User: The site on this proteinase inhibitor mixes an exposed strand, a serine-bearing loop and an aromatic patch flanked by acidic residues. How can one nanobody satisfy such different chemistries?

Target sequence: MQRITDGKSSWPELVGVDAFLAKSTIEKENSDLYVVFLFQGCPETREYIFDRVRLIVDCSNVVIRTPSIG

Starting nanobody: QLQLQESGPGLVKPSETLSLTCTVSGGSSSGGKIYWGWIRQPPGKGLEWIGHIDDSGRTDYNPSLENRVTISVDTSKNQFSLKLSSVTAADTAVYYCARARIDPGENKFRRVRGQGTLVTVSS

Predicted starting complex, target first:
């Protein structure tokens, strides 16, 4: 039986939101997505992973860029 | 409706090449960018992304596997494939093929993952 994941590719509404709330929001909307944190200024690896969302966060754990699949 | 079916040997000997094919049938081509990829799940572990090929032919591979992985697509047969060389027992896993469509302009993402096929690496 195939598994279908369907939804949004980005979450502009989560900019300015607490990182843990943003993560739980994305995972609640789509439980197949793998949400990870990355602090502002850390190196971003170049691979594209189509079931991952990277949350770019500042030192106050606030999302500072539109989260998107990749 | 879009269907994905994995095929290939369920048993592969150590040091040989694991070779799988995914046959794609149905589905619509509309806007967005298409990715065809492979994911695996070793027994008792989480899903591990292997790599993908996009609709321009560009490949991206998991860095831990990239020296052993080749993904290719044959559009005339609606198939894409995985070759993983020099396998060991650590490569025993359920292998899934997947097709993703990402449309940033419509803010839409859709991934279909096949039901998977167990590949055991054993003497």
């Amino acid at each position: 039986m195939q598994r279908i994941t369907d939804g949004k590719s980005s979450w502009p509404e989560l900019v300015g939101v607490d990182a843990f709330l943003a993560k739980s929001t994305i995972e609640k909307e789509n439980s197949d997505l793998y949400v990870v944190f990355l602090f502002q200024g850390c190196p971003e690896t170049r691979e594209y992973i189509f079931d991952r969302v990277r949350l770019i966060v500042d030192c106050s754990n606030v999302v500072i860029r539109t989260p998107s699949i990749g | 409706q879009l269907q994905l079916q994995e095929s290939g040997p369920g048993l592969v000997k150590p040091s040989e090449t694991l070779s799988l094919t995914c046959t794609v049938s149905g589905g619509s081509s509309s806007g967005g960018k298409i990715y065809w990829g492979w994911i695996r799940q070793p027994p008792g572990k989480g899903l591990e992304w292997i790599g993908h090929i996009d609709d321009s032919g560009r490949t991206d591979y998991n860095p831990s596997l990239e020296n052993r992985v080749t993904i290719s697509v044959d559009t005339s047969k609606n198939q894409f494939s995985l070759k993983l060389s020099s396998v060991t027992a650590a490569d025993t896993a359920v292998y899934y093929c997947a097709r993703a469509r990402i449309d940033p302009g419509e803010n839409k993402f859709r991934r279909v993952r096949g039901q998977g096929t167990l590949v055991t690496v054993s003497s």

Advisor: It has to combine hydrogen bonding with nonpolar packing. Every structure and outcome here comes from computed predictions, not from measured affinities. Numbering is sequential along each chain rather than by an antibody scheme.

In the starting model, the binder's CDR3 loop and adjoining framework run alongside the target strand. Binder Asn107, Phe109, Arg111 and Arg113 pair backbone to backbone with target Ser9, Gly7, Thr5 and Arg3, respectively. Binder Tyr35, His52, Ala100 and Ile102 cover the aromatic patch, target Tyr48 and Phe50.

User: How does Tyr35Phe/Arg111Ser in the binder alter the interaction?

Advisor: The predicted interaction is diminished, so the starting design remains the running best. In CDR1, Phe35 rests against target Tyr48 and Phe50 as tyrosine does. In CDR3, Ser111 keeps the backbone pairing but loses arginine's other hydrogen bond to target Thr5, its packing on Phe50 and its salt bridge with Asp51. Those losses are a plausible cause, though the two replacements are not separated.

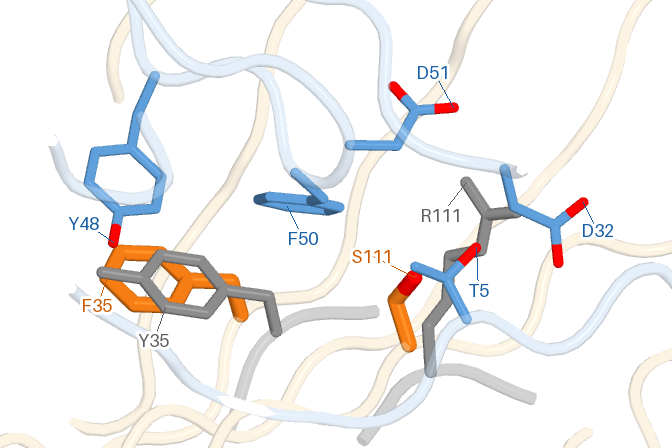
Tyr35Phe/Arg111Ser, with old side chains in gray, new ones in orange, and target Thr5, Asp32, Tyr48, Phe50 and Asp51 in blue. Dashes in these pictures mark polar contacts in a single prediction; only those that persist from model to model count as bonds in the text.

User: Does Asp103Asn retain, exceed or fall short of the binding of the running best?

Advisor: It is predicted to retain it, and is not carried forward. Either side chain at this CDR3 position only grazes target Ser9, which may be why removing the charge matters little.

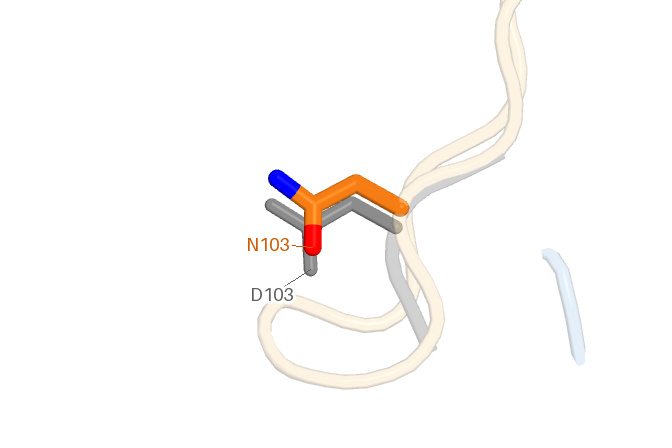
Asp103Asn, with no target residue close enough to be drawn.

User: Does Tyr35Trp favour or disfavour binding?

Advisor: It disfavours predicted binding, so tyrosine stays. Both residues lie against target Tyr48 and Phe50, and the contacts alone do not explain the drop. The larger indole ring may be harder to fit beside these two aromatics.

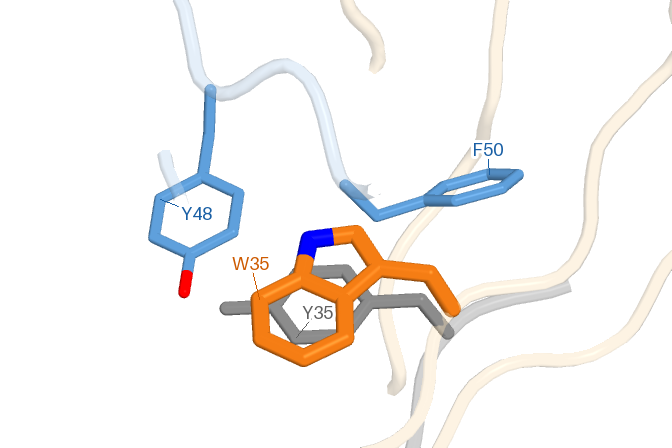
Tyr35Trp beside target Tyr48 and Phe50.

User: Is Phe109Tyr a gain or a loss for binding?

Advisor: A predicted gain, and this variant becomes the running best. The CDR3 ring still sits among target Thr5, Ser9, Phe50 and Ile69, and the backbone still pairs with Gly7. Tyrosine also reaches target Leu33 and hydrogen bonds to Asp51 and the backbone of Phe50. Its hydroxyl seems to find polar partners at the edge of a pocket that already suits a ring.

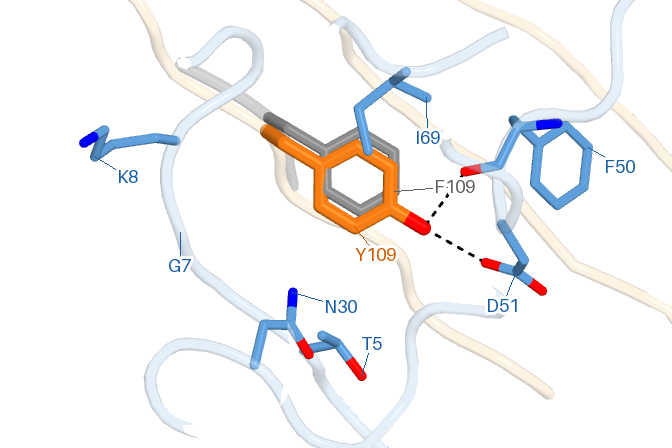
Phe109Tyr among target residues including Thr5, Gly7, Phe50, Asp51 and Ile69.

User: What does Lys108Glu do to the interaction?

Advisor: The modelled interaction is greatly diminished, and lysine stays. Lys108, in CDR3, only brushes target Gly7 and Ser9, yet the variant cannot be placed reliably on the target. Repulsion between glutamate and nearby target Asp6 is possible, but there are no dependable new contacts to confirm it.

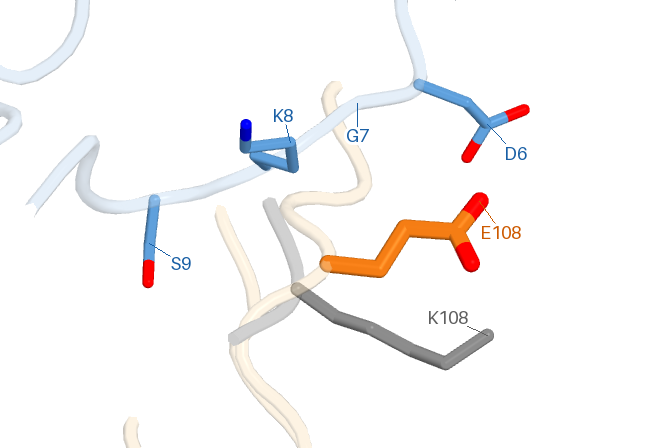
Lys108Glu laid onto the earlier design's pose, with target Asp6, Gly7, Lys8 and Ser9.

User: How does Tyr109Gln/Arg111Tyr compare with the running best?

Advisor: It falls far short in predicted binding and is dropped. Both backbone pairings survive, but Gln109 loses the packing on target Leu33 and Phe50 and the hydrogen bonds to Phe50 and Asp51. Tyr111 lies against target Thr5 and Phe50, without the salt bridges that arginine makes to Asp32 and Asp51 in the running best. Neither replacement can be blamed alone, but backbone pairing appears insufficient without suitable side chains.

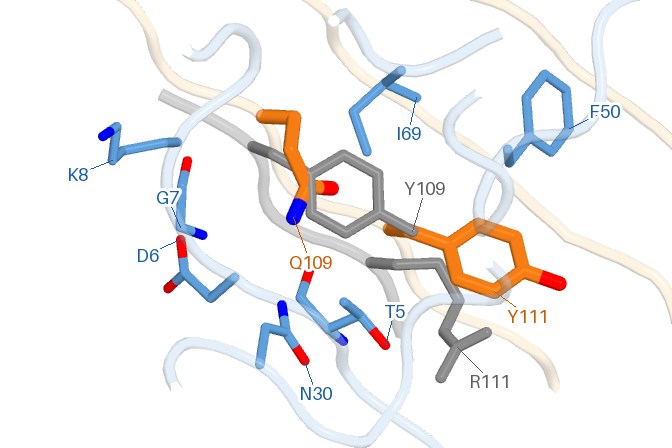
Tyr109Gln/Arg111Tyr with target residues including Thr5, Gly7, Phe50 and Ile69.

User: Is binding favoured or disfavoured by Lys108Leu?

Advisor: Neither, by prediction, so the running best keeps lysine. Leucine makes the same glancing contact with target Gly7 and Ser9. Elsewhere, binder Ile102 gains contact with target Phe50 as binder Tyr109 loses it, and binder Arg111 gives up a hydrogen bond to target Thr5. A positive charge at 108 thus seems dispensable, which suggests that glutamate's problem is its negative charge.

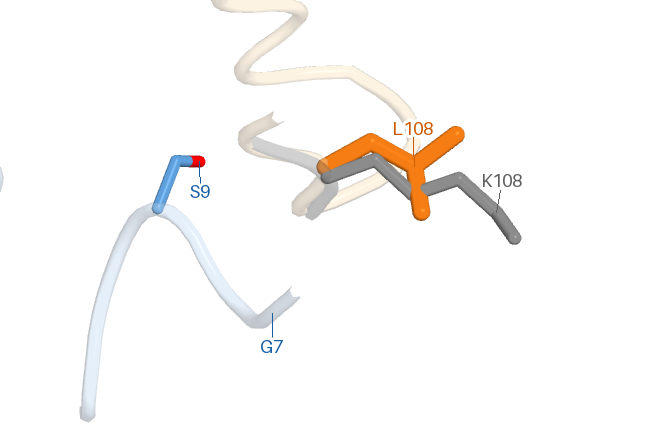
Lys108Leu near target Gly7 and Ser9.

User: Would you call Ala100Leu a gain or a loss?

Advisor: Seemingly a wash in the model, and alanine stays. Leucine extends this CDR3 position's reach from target Phe50 to Tyr48 as well. Its neighbours trade contacts, however: binder Ile102 exchanges target Ile69 for Ser9, and binder Tyr109 engages target Asp51 more while losing Leu33 and its hydrogen bond to Phe50. These shifts may offset the added packing.

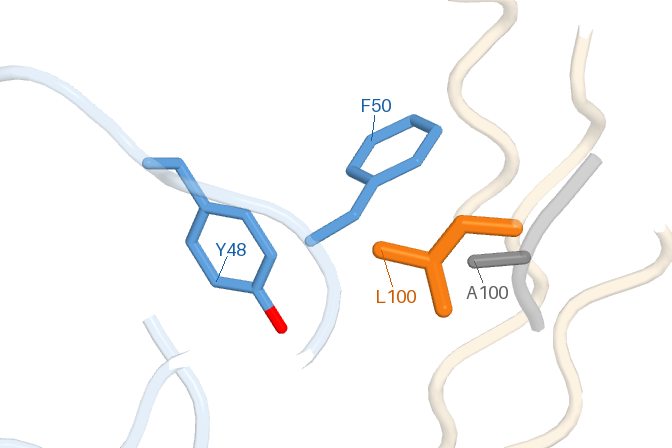
Ala100Leu beside target Tyr48 and Phe50.

User: How does Asn107Phe change the interaction?

Advisor: It is predicted to diminish it sharply, so it is set aside. Asn107, in CDR3, leans on target Lys8 and hydrogen bonds to both the backbones and side chains of Ser9 and Ser10. Phenylalanine pairs its backbone with target Ser9 and touches Ser10 and Pro12, but its ring cannot reproduce that polar network. The new packing apparently does not compensate.

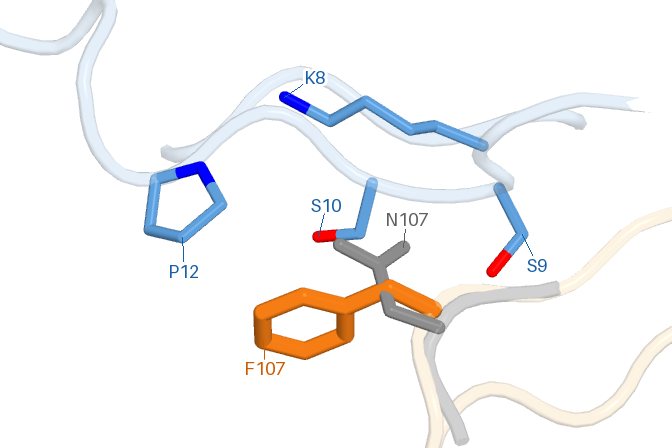
Asn107Phe with target Lys8, Ser9, Ser10 and Pro12.

User: Does Asn107Gly match, exceed or fall short of the running best?

Advisor: Its computed binding falls far short, and asparagine stays. Glycine bonds to target Ser9 through its backbone but loses Lys8 and Ser10. Since removing the side chain also hurts, the missing polar contacts explain both results better than crowding does.

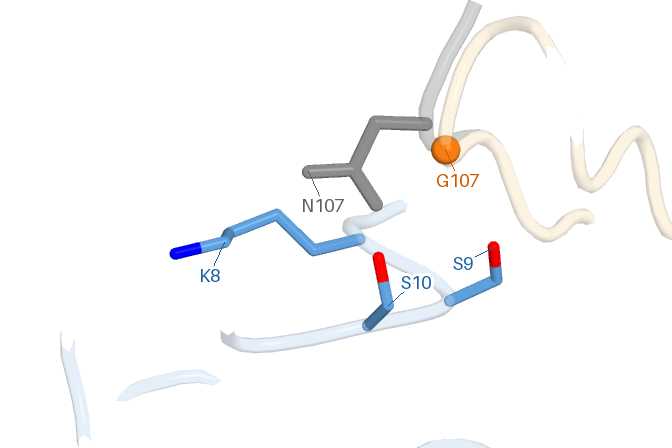
Asn107Gly with target Lys8, Ser9 and Ser10.

User: Does Asn107Gln/Lys108Tyr favour or disfavour binding?

Advisor: It strongly disfavours predicted binding, and neither replacement is kept. No reliable bound arrangement emerges. Glutamine's extra methylene might move the amide out of register with target Ser9 and Ser10, but tyrosine at the lightly contacting position 108 could also contribute.

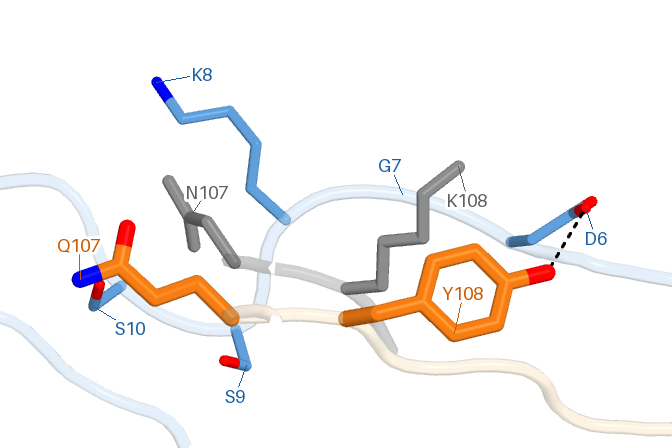
Asn107Gln/Lys108Tyr with target Asp6 through Ser10.

User: Is Trp36Tyr/Arg110Tyr a gain or a loss, in your view?

Advisor: A gain according to the predictions, and both replacements enter the running best. In CDR1, Trp36 has no steady target contact, and Tyr36 just skims target Phe50. In CDR3, Tyr110 gives up arginine's salt bridge with target Asp6 but lies across both Ile4 and Asp6. A flat ring may cover this face of the strand well, although the credit cannot be divided between the two changes.

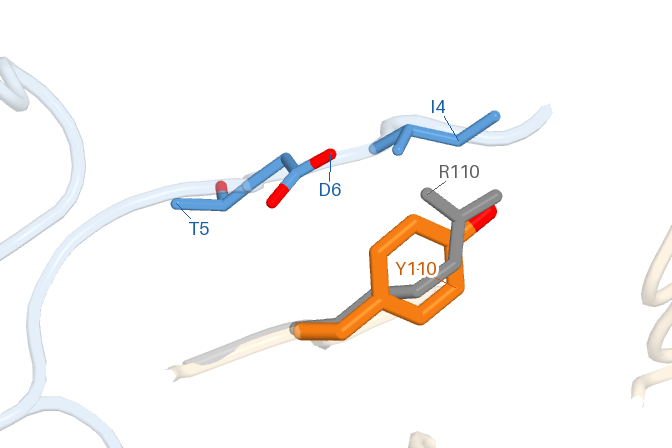
Arg110Tyr beside target Ile4, Thr5 and Asp6.

User: How is the interaction altered by Ile102Thr?

Advisor: It is greatly diminished in the prediction, so isoleucine stays. Ile102, in CDR3, contacts target Tyr48 and Ile69, whereas the threonine variant has no trustworthy placement. A smaller, polar side chain probably suits these nonpolar surfaces poorly.

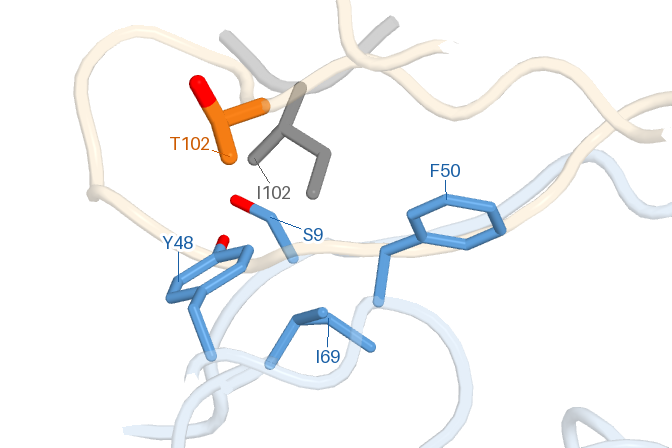
Ile102Thr laid onto the earlier design's pose, with target Ser9, Tyr48, Phe50 and Ile69.

User: Does Asn107Asp retain, exceed or fall short of the running best's binding?

Advisor: It is predicted to fall far short, and is not kept. Aspartate preserves the contact with target Lys8 and the hydrogen bonds to Ser9 and Ser10, so the contacts do not explain the loss. It has nearly asparagine's shape, but lacks the amide's hydrogen bond donor and carries a charge that may be costly to withdraw from water.

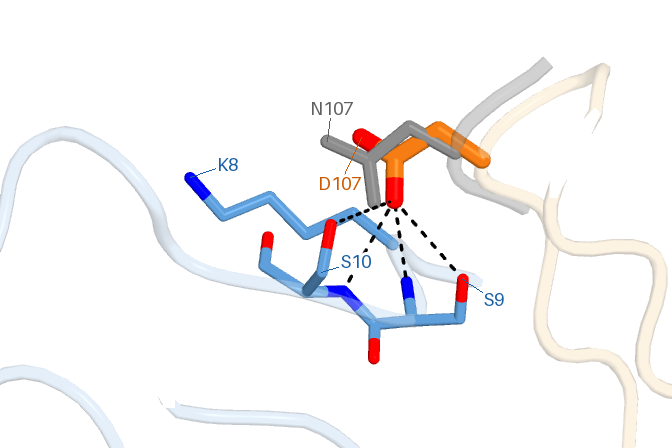
Asn107Asp with target Lys8, Ser9 and Ser10.

User: Does Tyr35Leu work for or against binding?

Advisor: It favours predicted binding and joins the running best. Leucine touches target Tyr48 and Phe50, just as tyrosine does. Elsewhere, binder Asn107, Tyr109 and Arg111 gain hydrogen bonds to the backbones of target Ser9, Asp51 and Arg3, respectively, while Tyr109 lets go of target Leu33 and Phe50. A more compact hydrophobic residue may let CDR3 settle better, which would also fit the decline with tryptophan.

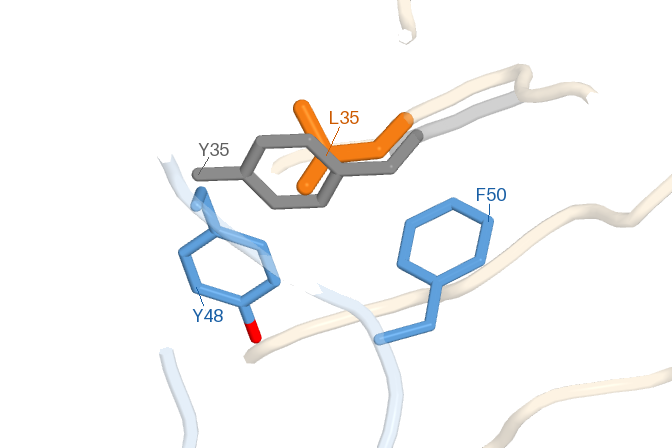
Tyr35Leu beside target Tyr48 and Phe50.

User: Is Leu35Phe/Arg111Tyr a gain or a loss for binding?

Advisor: A large predicted loss, leaving the running best unchanged. Phe35 still meets target Tyr48 and Phe50. Tyr111 keeps the backbone pairing and rests on target Thr5 and Phe50, but forfeits the salt bridges with Asp32 and Asp51 and arginine's additional hydrogen bonds to Arg3 and Thr5. Binder Asp60 and Ala98 also lose contacts with the aromatic patch. The missing charge and the renewed bulk at 35 could both matter.

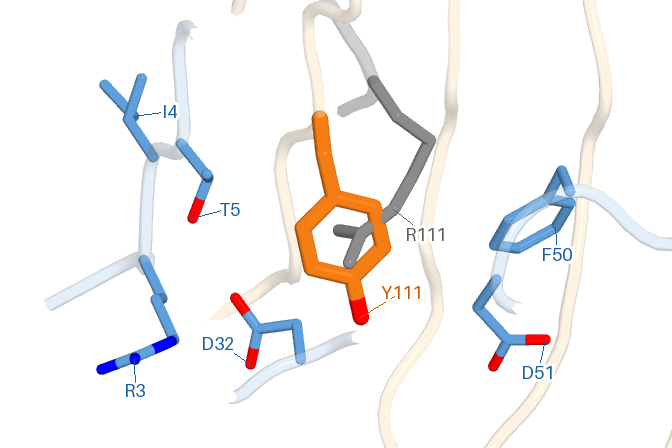
Arg111Tyr with target residues including Arg3, Thr5, Asp32, Phe50 and Asp51.

User: How does Asn107Thr affect the interaction?

Advisor: The predicted interaction is greatly diminished, and asparagine stays. The variant cannot be positioned with confidence. Threonine is polar, but its short, branched side chain probably cannot span target Ser9 and Ser10 as the amide does.

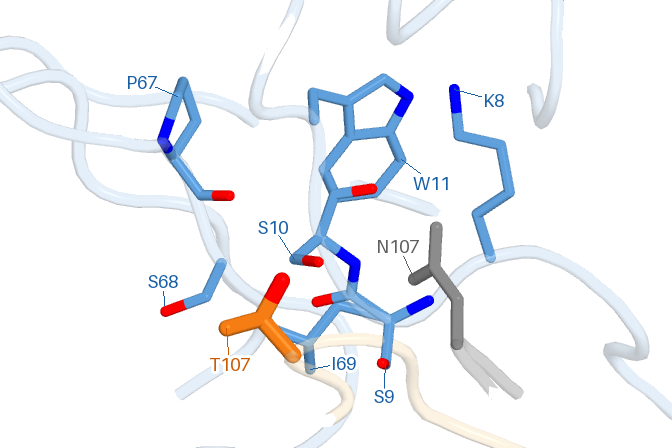
Asn107Thr laid onto the earlier design's pose, with target residues including Lys8, Ser9, Ser10 and Trp11.

User: Which design is best overall?

Advisor: The one carrying Tyr35Leu/Trp36Tyr/Phe109Tyr/Arg110Tyr. It is predicted to bind far better than the start, and its interface is modelled with confidence.

Final sequence: QLQLQESGPGLVKPSETLSLTCTVSGGSSSGGKILYGWIRQPPGKGLEWIGHIDDSGRTDYNPSLENRVTISVDTSKNQFSLKLSSVTAADTAVYYCARARIDPGENKYYRVRGQGTLVTVSS

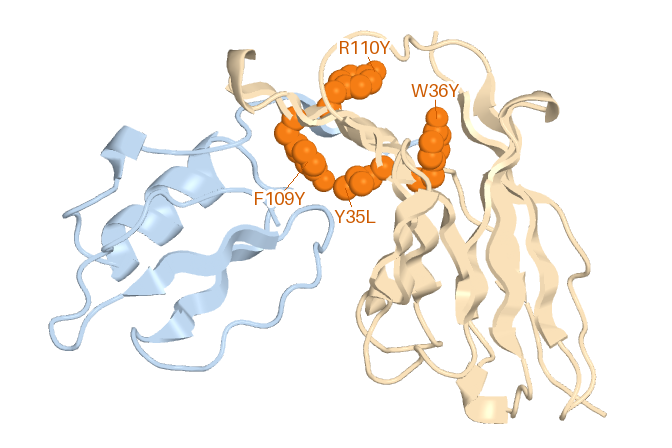
The whole final complex, with the target in pale blue, the binder in pale orange and the side chains that differ from the start as orange spheres.

User: What does this target want from a binder?

Advisor: The predictions favour an extended binder segment that pairs with the target backbone from Arg3 to Ser9 and carries well-matched side chains. Binder position 107 favours asparagine's neutral amide against target Ser9 and Ser10. Position 109 favours tyrosine, with a ring for packing and a hydroxyl for target Asp51. Arginine at 111 appears to suit target Asp32 and Asp51, although it is only ever replaced alongside another residue. Tyr110 over target Ile4 is favoured in combination with binder Tyr36.

Against target Tyr48 and Phe50, the predictions favour moderately sized hydrophobic side chains, namely binder Leu35 and Ile102. Leucine at 100 or 108 and asparagine at 103 are tolerated without benefit. They disfavour tryptophan at 35, threonine at 102, glutamate at 108 and every tested departure from Asn107, even one that keeps the same contacts.